# Design review: a minibinder for a Streptomyces DUF3558 domain-containing protein

The target is a DUF3558 domain-containing protein from Streptomyces.

Target sequence: MVAAAVTGAVLLGGGADDEVRPGPTASSPAVSSPSASAADDPRGGDDGPTPTVEGWTVVANPDQGLAFDVPGSWAPKSRSWVTYVAEDDDPEEKPLVAMKAPAVLKEKWCGSDGDRDGSVDYTPLAGAGTRGNNGARSTEEIARNDSANWVYGAFAQPDRDKVATEPVTRFTTDSGIEGSLATSRSSGAAKQGKCDVNGKATTFAFESADGDLVSWSFYGAADVADEVPDSTVREILATLREYTPSDS

Starting binder sequence: DEREELVRFIEDLLTDPGGHSERAQRLAREVRAAARELGARTSRPMFLFDLADVVAFALDKLEPLYRAVKRE

Predicted structure:
Amino acid sequence: MVAAAVTGAVLLGGGADDEVRPGPTASSPAVSSPSASAADDPRGGDDGPTPTVEGWTVVANPDQGLAFDVPGSWAPKSRSWVTYVAEDDDPEEKPLVAMKAPAVLKEKWCGSDGDRDGSVDYTPLAGAGTRGNNGARSTEEIARNDSANWVYGAFAQPDRDKVATEPVTRFTTDSGIEGSLATSRSSGAAKQGKCDVNGKATTFAFESADGDLVSWSFYGAADVADEVPDSTVREILATLREYTPSDS
Amino acid sequence: DEREELVRFIEDLLTDPGGHSERAQRLAREVRAAARELGARTSRPMFLFDLADVVAFALDKLEPLYRAVKRE
């Protein structure tokens, strides 16, 4: 039944595939097959809370009970996605800093064949996501260190001295989450390939309702025409909120 | 199920590192190797991937290592 969809849609599913079923020129009675139970997705049931900004979309991490909104041009990834950066010269490629359930802006923003083997490596324009920080001593330390590590790892290797971190400040989201905020930036980083650009990162670290230290981070290319403005980063961060996942 | 449990354990291992046993570090190394084999790198040293796909790809190798970590 799946290969041919049918007319007679209700848009409650928001444009699922309910219209193009087996042709109903003269419709048979009950040709609508039993609801597409095989199309059920045990993980697709939690889309997170409703976005709080018109035209934006929600990025949800149901494992942490956290959500934030991004402009519609961003692409949320599912809860099982991760991204991280590692030292270039670490053969074990251990994470310097990571995030889970990210949203990505222009995942193929710049392409490069940096190792000249005919395959293209892609640099995204920006991304944002969350992580746990168990073992950290304070939200101020998390904000400083994570933002610096995102910039160093993604944009400034091997030159840590090209990374500068602004003073840590306090910030409160629209939902009332209070925490520590820091932004780091690179300048003068070496250009080894055409996609090597300066970058920036903003980390907001806070204590969750469970008492755990958690952080939200943004990273993105800087000093480029497509740079996400700091005001947009703050608008995204302002939407960060805790929520109760529907499948918990 | 144990597969979803493994995915969540590895997410935490990769994104909230620290104080992990040698067996857990070995599990993390095998996950990173599997991700690389699937072509998970972007340009530079940045990695972006669906960990559930990596676990599915390498489950036969990862599952015994995870069980050894759980027995600790």

Every structure and binding outcome described here is computed rather than measured.

## 1. R41M and L51F

In the starting design, the first reference, binder loop residue R41 forms a salt bridge with target E93, while L51, in the third helix, makes a backbone hydrogen bond with target S80. Changing both gives a predicted loss. F51 keeps that bond and packs against target S80 and V82, but M41 only grazes target Y84 and E93. The added packing may not repay the lost charge pair.

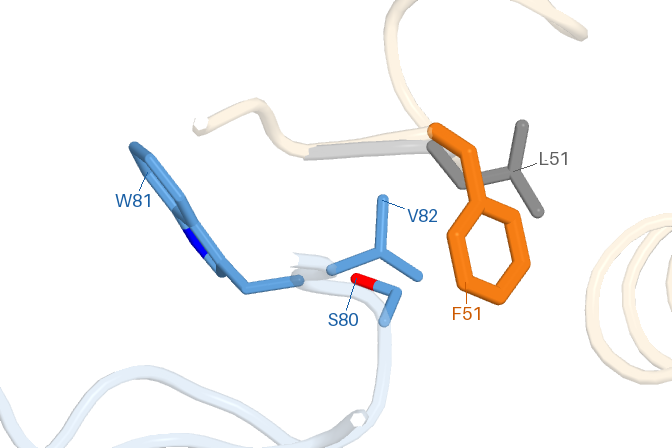
L51F beside target S80, W81 and V82, with the old side chain gray, the new one orange and target residues blue. Dashes in these pictures mark polar contacts in a single prediction; the description keeps to bonds found in a majority of the models.

## 2. R29L, R32H and M46V

On the binder's second helix, R29 lies against target E92, and R32 touches target K94 and bonds to the E92 backbone. Binder strand residue M46 rests on target V85, P124 and Y219. The variant is about level with the reference in the prediction. L29 touches target E92 and K94, H32 hydrogen-bonds to target Y84, and V46 meets target A154 and Y219. Old and new contacts may roughly balance.

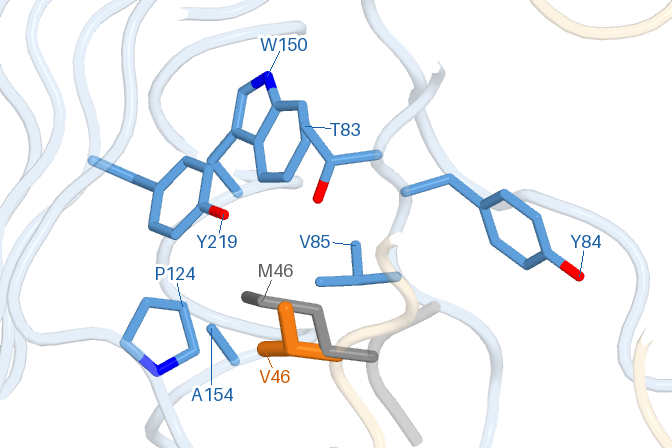
M46V among target V85, P124, A154 and Y219.

## 3. R44H and P45S

Both mutations sit in the loop before the binder's strand. R44 forms salt bridges with target D88 and D196; P45 pairs with the target A86 backbone and touches target Q157. This variant comes out ahead in the prediction and becomes the reference. H44 barely reaches target D88, while S45 keeps the pairing and adds a hydrogen bond to the target G153 backbone. A small polar residue may anchor this loop better, though neither mutation is tested alone.

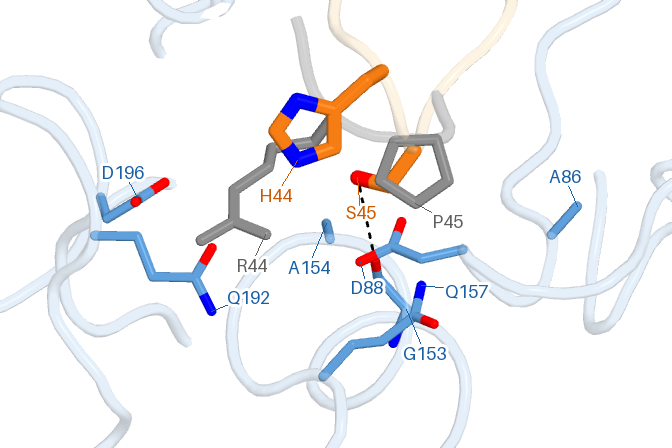
P45S and R44H near target A86, D88, G153 and D196.

## 4. R29Y and F47E

Binder R29 touches target E92. F47, on the binder's strand, pairs with the target Y84 backbone and packs against target Y84 and E93. By the score, the variant is inferior. Y29 still touches target E92 and E47 keeps the pairing, but its carboxylate sits near target E93. Repulsion could contribute, as could the neighboring binder L48 losing target V104 and E107.

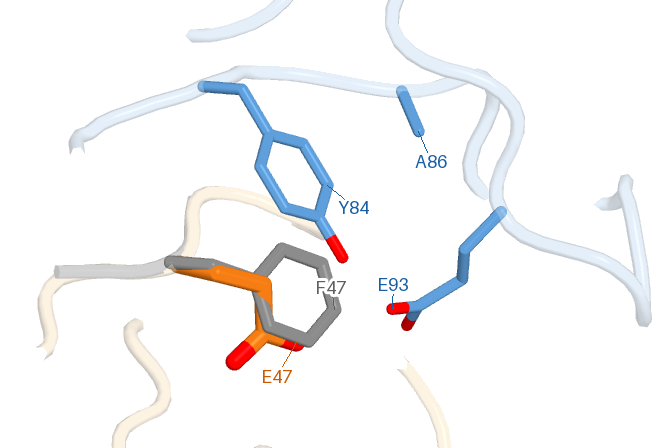
F47E beside target Y84, A86 and E93.

## 5. S43W and F49Y

Binder loop residue S43 makes a backbone hydrogen bond with target Y122, and strand residue F49 pairs with target V82 while packing on V82 and Y84. The result is a predicted loss. Y49 keeps its contacts and adds a hydrogen bond to target Y84. W43 spreads across target S112, G114, T123, C195 and D196 but gives up the backbone bond, so its bulk may displace the loop despite the broader contact.

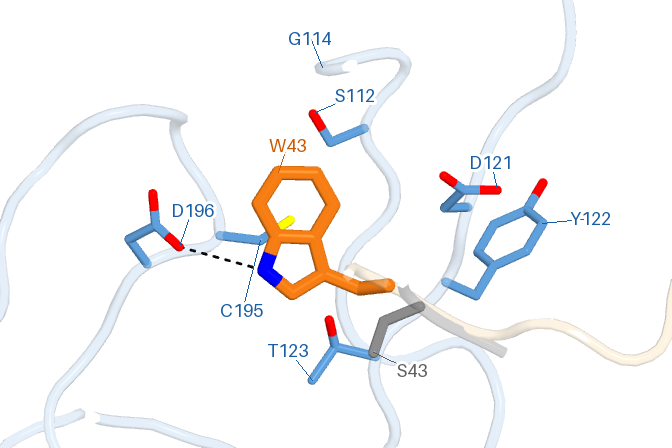
S43W near target S112, Y122, T123 and D196.

## 6. T15W and P17N

T15, in the binder's first helix, packs on target V82 and A98 and makes a backbone hydrogen bond to target R131. P17, in the following loop, rests on target R131 and N133. The pair comes out behind in the prediction. W15 keeps the packing without the bond, N17 only brushes target K94 and P95, and binder D16 leaves target G132. This turn probably depends on a close fit that the mutations disturb.

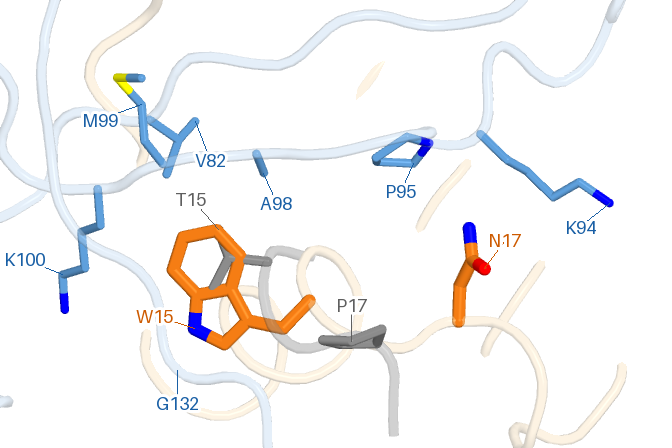
T15W and P17N with target V82, K94, P95, A98 and G132.

## 7. R8E, R29E and R32K

R8, in the binder's first helix, touches target D63 near target R79. Binder R29 touches target E92, and R32 packs on target Y84, E93, K94 and P95 while bonding to the E92 and E93 backbones. A large predicted loss follows. E8 has no stable contact, E29 faces the like charge of target E92, and K32 holds only part of arginine's network. Adding acids beside acidic target residues probably compounds the weaker hold at position 32.

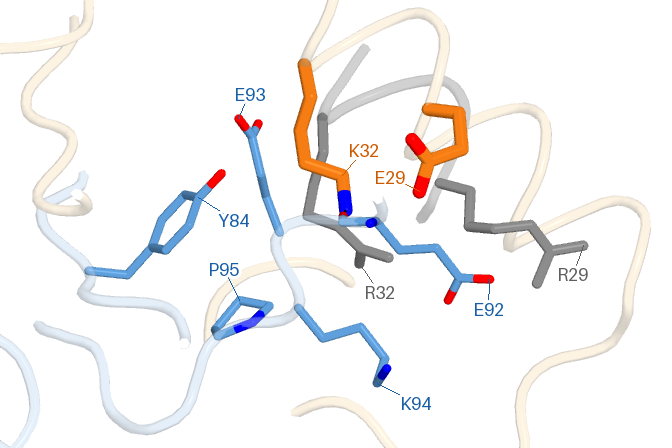
R32K and R29E beside target Y84, E92, E93, K94 and P95.

## 8. R32K and D53N

Binder R32 spans target Y84 and the loop from E92 to P95, whereas D53, in the third helix, has no lasting target contact. The variant is inferior by the score. N53 also stays clear of the target, and K32 engages only target E93, through packing and a salt bridge. Keeping the charge seems insufficient: lysine lacks arginine's flat, multiply bonding head. An indirect effect of D53N remains possible.

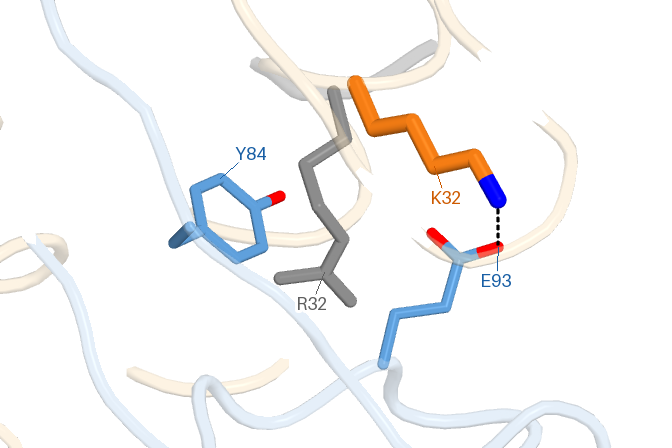
R32K near target Y84 and E93, with the old binder laid onto the new pose.

## 9. S43Q and D50T

Binder S43 bonds to the target Y122 backbone. D50, at the end of the binder's strand, hydrogen-bonds to target S80 and W81 and packs on W81. The variant falls far behind in the prediction. Q43 trades its backbone bond for contact with target S112, and T50 barely reaches target S78, S80 and W81. Loosening both ends of the strand at once may explain the size of the drop.

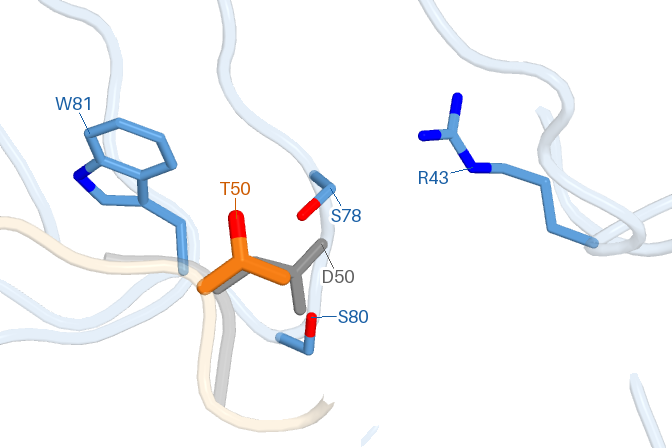
D50T near target S78, S80 and W81.

## 10. V7I and L48Q

V7, in the binder's first helix, only grazes target S80, while strand residue L48 packs on target W81, T83, V104 and E107. The outcome is a predicted gain, and this variant becomes the reference. I7 is just as marginal, and Q48 keeps only target W81 and T83. The contacts do not explain the gain, although glutamine might suit a partly polar site better than leucine.

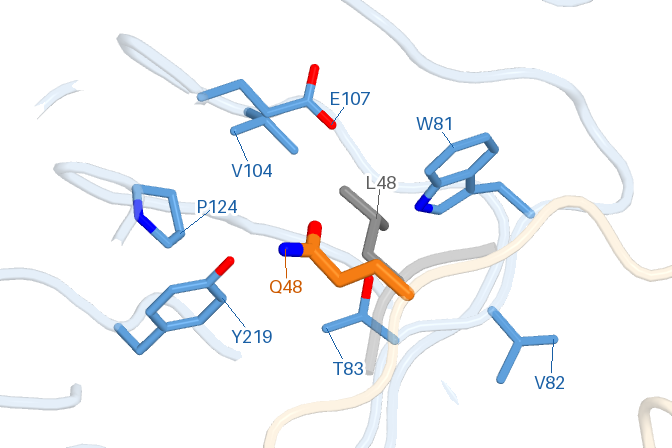
L48Q among target W81, T83, V104 and E107.

## 11. E11H, Q48L and D50T

E11, in the binder's first helix, touches target K100 near the acidic D63. Binder Q48 rests on target W81 and T83, and D50 bonds to target S78 and S80 and packs on W81. Together the mutations are inferior by the score. H11 bonds to the target R79 and W81 backbones and L48 regains target E107, but T50 loses target S78. Both D50T variants lose ground, suggesting that aspartate matters, though restoring leucine may also contribute.

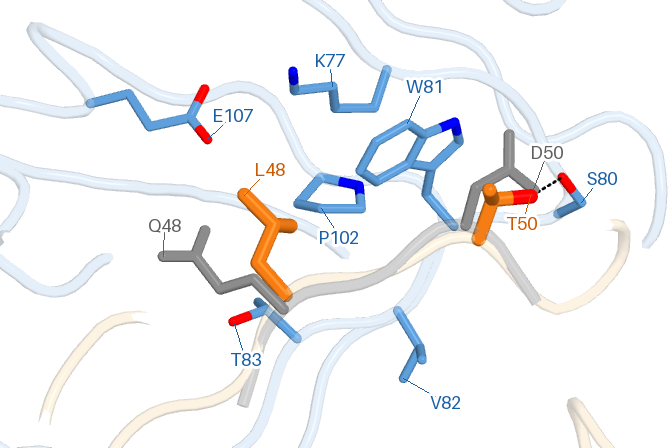
Q48L and D50T near target S80, W81, T83 and E107.

## 12. E11I and F47E

Binder E11 lies against target K100 and close to D63; F47 pairs with target Y84 and packs on Y84 and E93. The prediction shows little change. I11 packs on target S80 and K100, and E47 keeps its pairing while again approaching target E93. Either glutamate costs little here and R29Y mattered in variant 4, or removing the acid near target D63 offsets the cost.

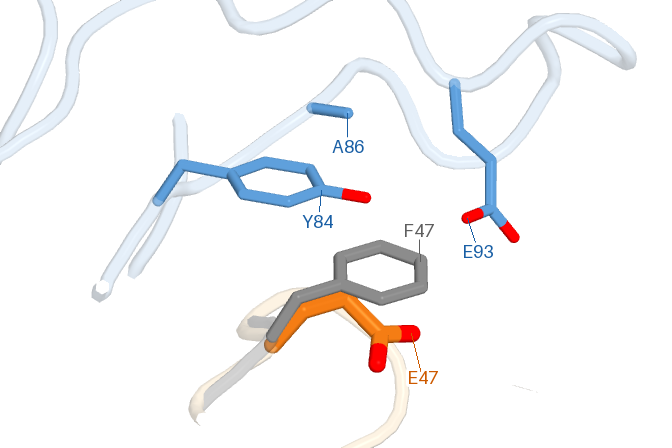
F47E with target Y84, A86 and E93.

## 13. S43G and M46R

In the current reference, binder S43 only skims target D121, Y122 and T123, while M46 packs on target T83, V85, P124 and Y219. The variant is roughly even by the score. The pose shifts: G43 grazes target S119 and V120, R46 forms a salt bridge with target E93, and binder S45 loses its pairing with target A86. The new charge pair may compensate for the lost contacts.

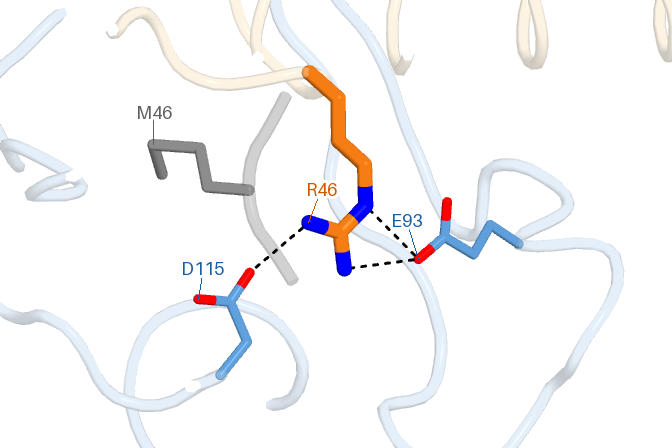
M46R with target E93 and D115, the old binder laid onto the new pose.

## 14. E11N, F47I and L51M

Binder E11 touches target K100, F47 pairs with target Y84 and packs on Y84 and E93, and L51 bonds to and rests on target S80. Predicted binding stays about the same. Although the pose moves, I47 and M51 reproduce the old contacts, and N11 bonds to the target S80 backbone. Position 47 apparently does not require an aromatic ring.

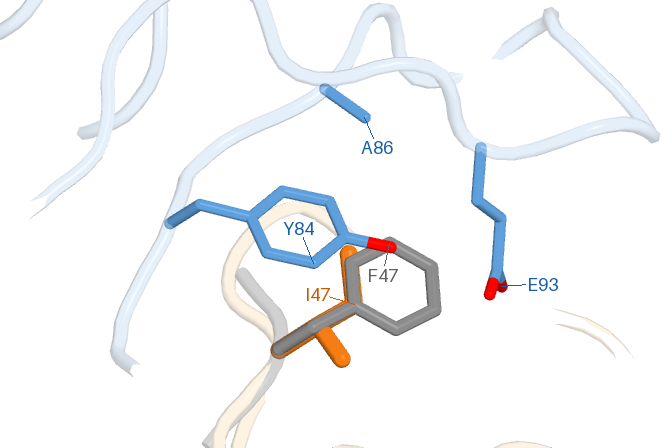
F47I beside target Y84, A86 and E93.

## 15. E22P and M46R

E22, in the binder's second helix, makes no steady target contact; M46 sits on target T83, V85, P124 and Y219. Neither a clear gain nor a clear loss is predicted. P22 remains off the interface, and R46 only brushes the site methionine filled, this time without a salt bridge. That suggests methionine's packing is less important than it looks.

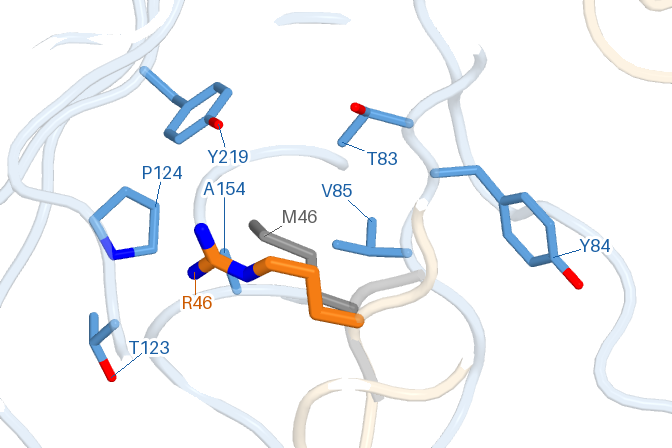
M46R among target T83, V85, P124 and Y219.

## 16. T15S, D16H and G18L

Binder T15 packs on target V82 and A98 and bonds to R131. In the next loop, binder D16 lies on target G132 and N133 and hydrogen-bonds to the N134 backbone and side chain; G18 has no stable contact. The predicted loss is large. The pose shifts, S15 keeps only its backbone bond, H16 loses the bonds to target N134 while gaining one to N133, and L18 finds no partner. Binder P17 also comes away. Lost packing, lost bonds and replacing a flexible glycine could each disrupt this turn.

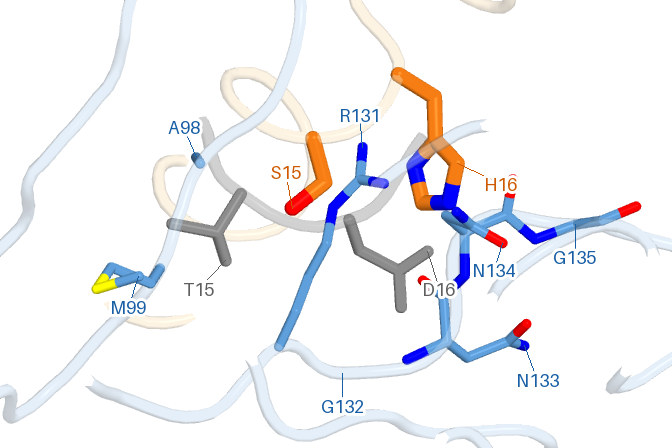
T15S and D16H beside target A98, R131, G132, N133 and N134.

## 17. H20Y, H44P and F57Y

Binder loop residue H20 and third-helix residue F57 make no steady target contact, while loop residue H44 hydrogen-bonds to target D196. The variant is superior by the score and becomes the reference. Neither tyrosine engages the target, P44 packs on target D121, and binder E11 gains a salt bridge with target K100. Proline may stiffen the approach to the strand, but the tyrosines could also help indirectly.

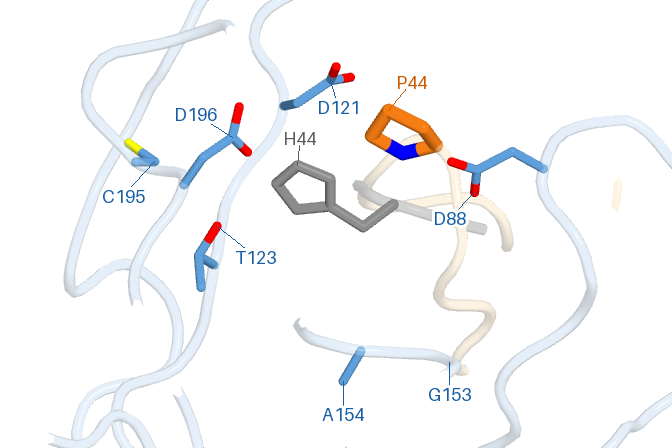
H44P near target D88, D121, T123 and D196.

## 18. R8M and D12P

On the binder's first helix, R8 touches target D63 and D12 forms a salt bridge with target K100. The prediction is essentially unchanged. M8 barely meets target D63 and P12 has no stable contact, while binder R32 engages target Y84, E93 and P95 more fully. The two helix contacts may be dispensable, or their loss may be offset there.

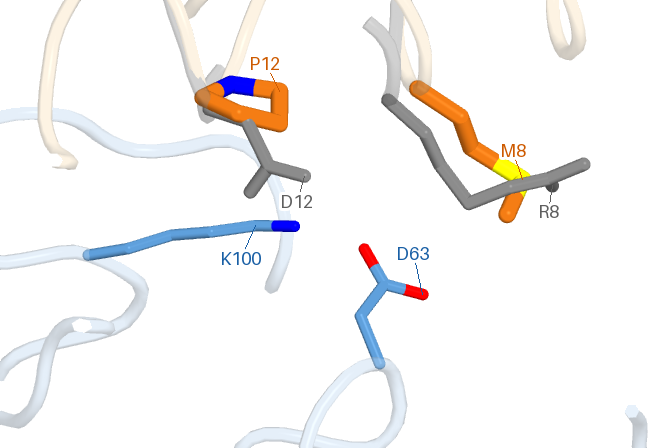
R8M and D12P with target D63 and K100.

## The final design

Variant 17 is the best overall, carrying V7I, H20Y, R44P, P45S, L48Q and F57Y relative to the start. It comes out far ahead of the starting design in the prediction, and its interface is modelled with confidence.

Final binder sequence: DEREELIRFIEDLLTDPGGYSERAQRLAREVRAAARELGARTSPSMFQFDLADVVAYALDKLEPLYRAVKRE

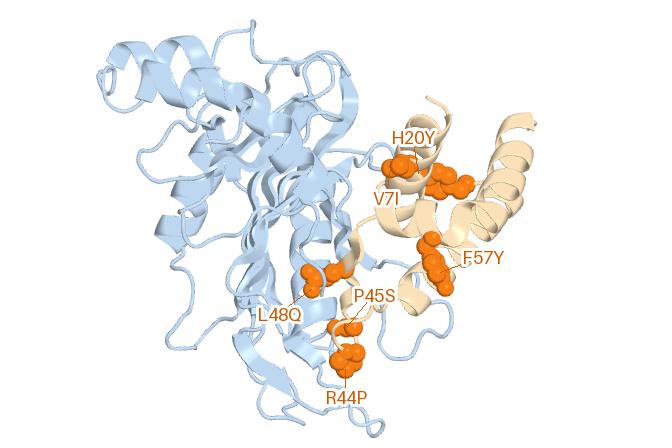
The whole final complex, with the target pale blue, the binder pale orange and side chains that differ from the start as orange spheres.

## What this target wants from a binder

The predictions favor a binder strand paired along the target's edge, with binder positions 45, 47, 49 and 51 making backbone hydrogen bonds to target A86, Y84, V82 and S80. Leading into it, they favor a small residue at 43, proline at 44 and serine at 45. Along it, the best design has glutamine at 48, phenylalanine at 49 over target V82 and Y84, and aspartate at 50 bonding to target S78 and S80. Positions 46 and 47 appear more tolerant.

The binder's T15, D16 and P17 form another anchor, fitted against target V82, A98 and R131 to N134. The predictions favor leaving this turn and G18 intact, since both variants altering it lose ground and P17 detaches in several other losing variants. Against the target's E92 to P95 loop, they favor arginine at binder position 32, with histidine apparently tolerated; binder R36 supplies a salt bridge to target E93.

They weigh against lysine at binder position 32, threonine at 50, larger residues at 43, and acids at 8 and 29 facing target D63 and E92. Every mutation is tested in combination, so these preferences are inferences, and additional contacts alone do not reliably bring a predicted gain.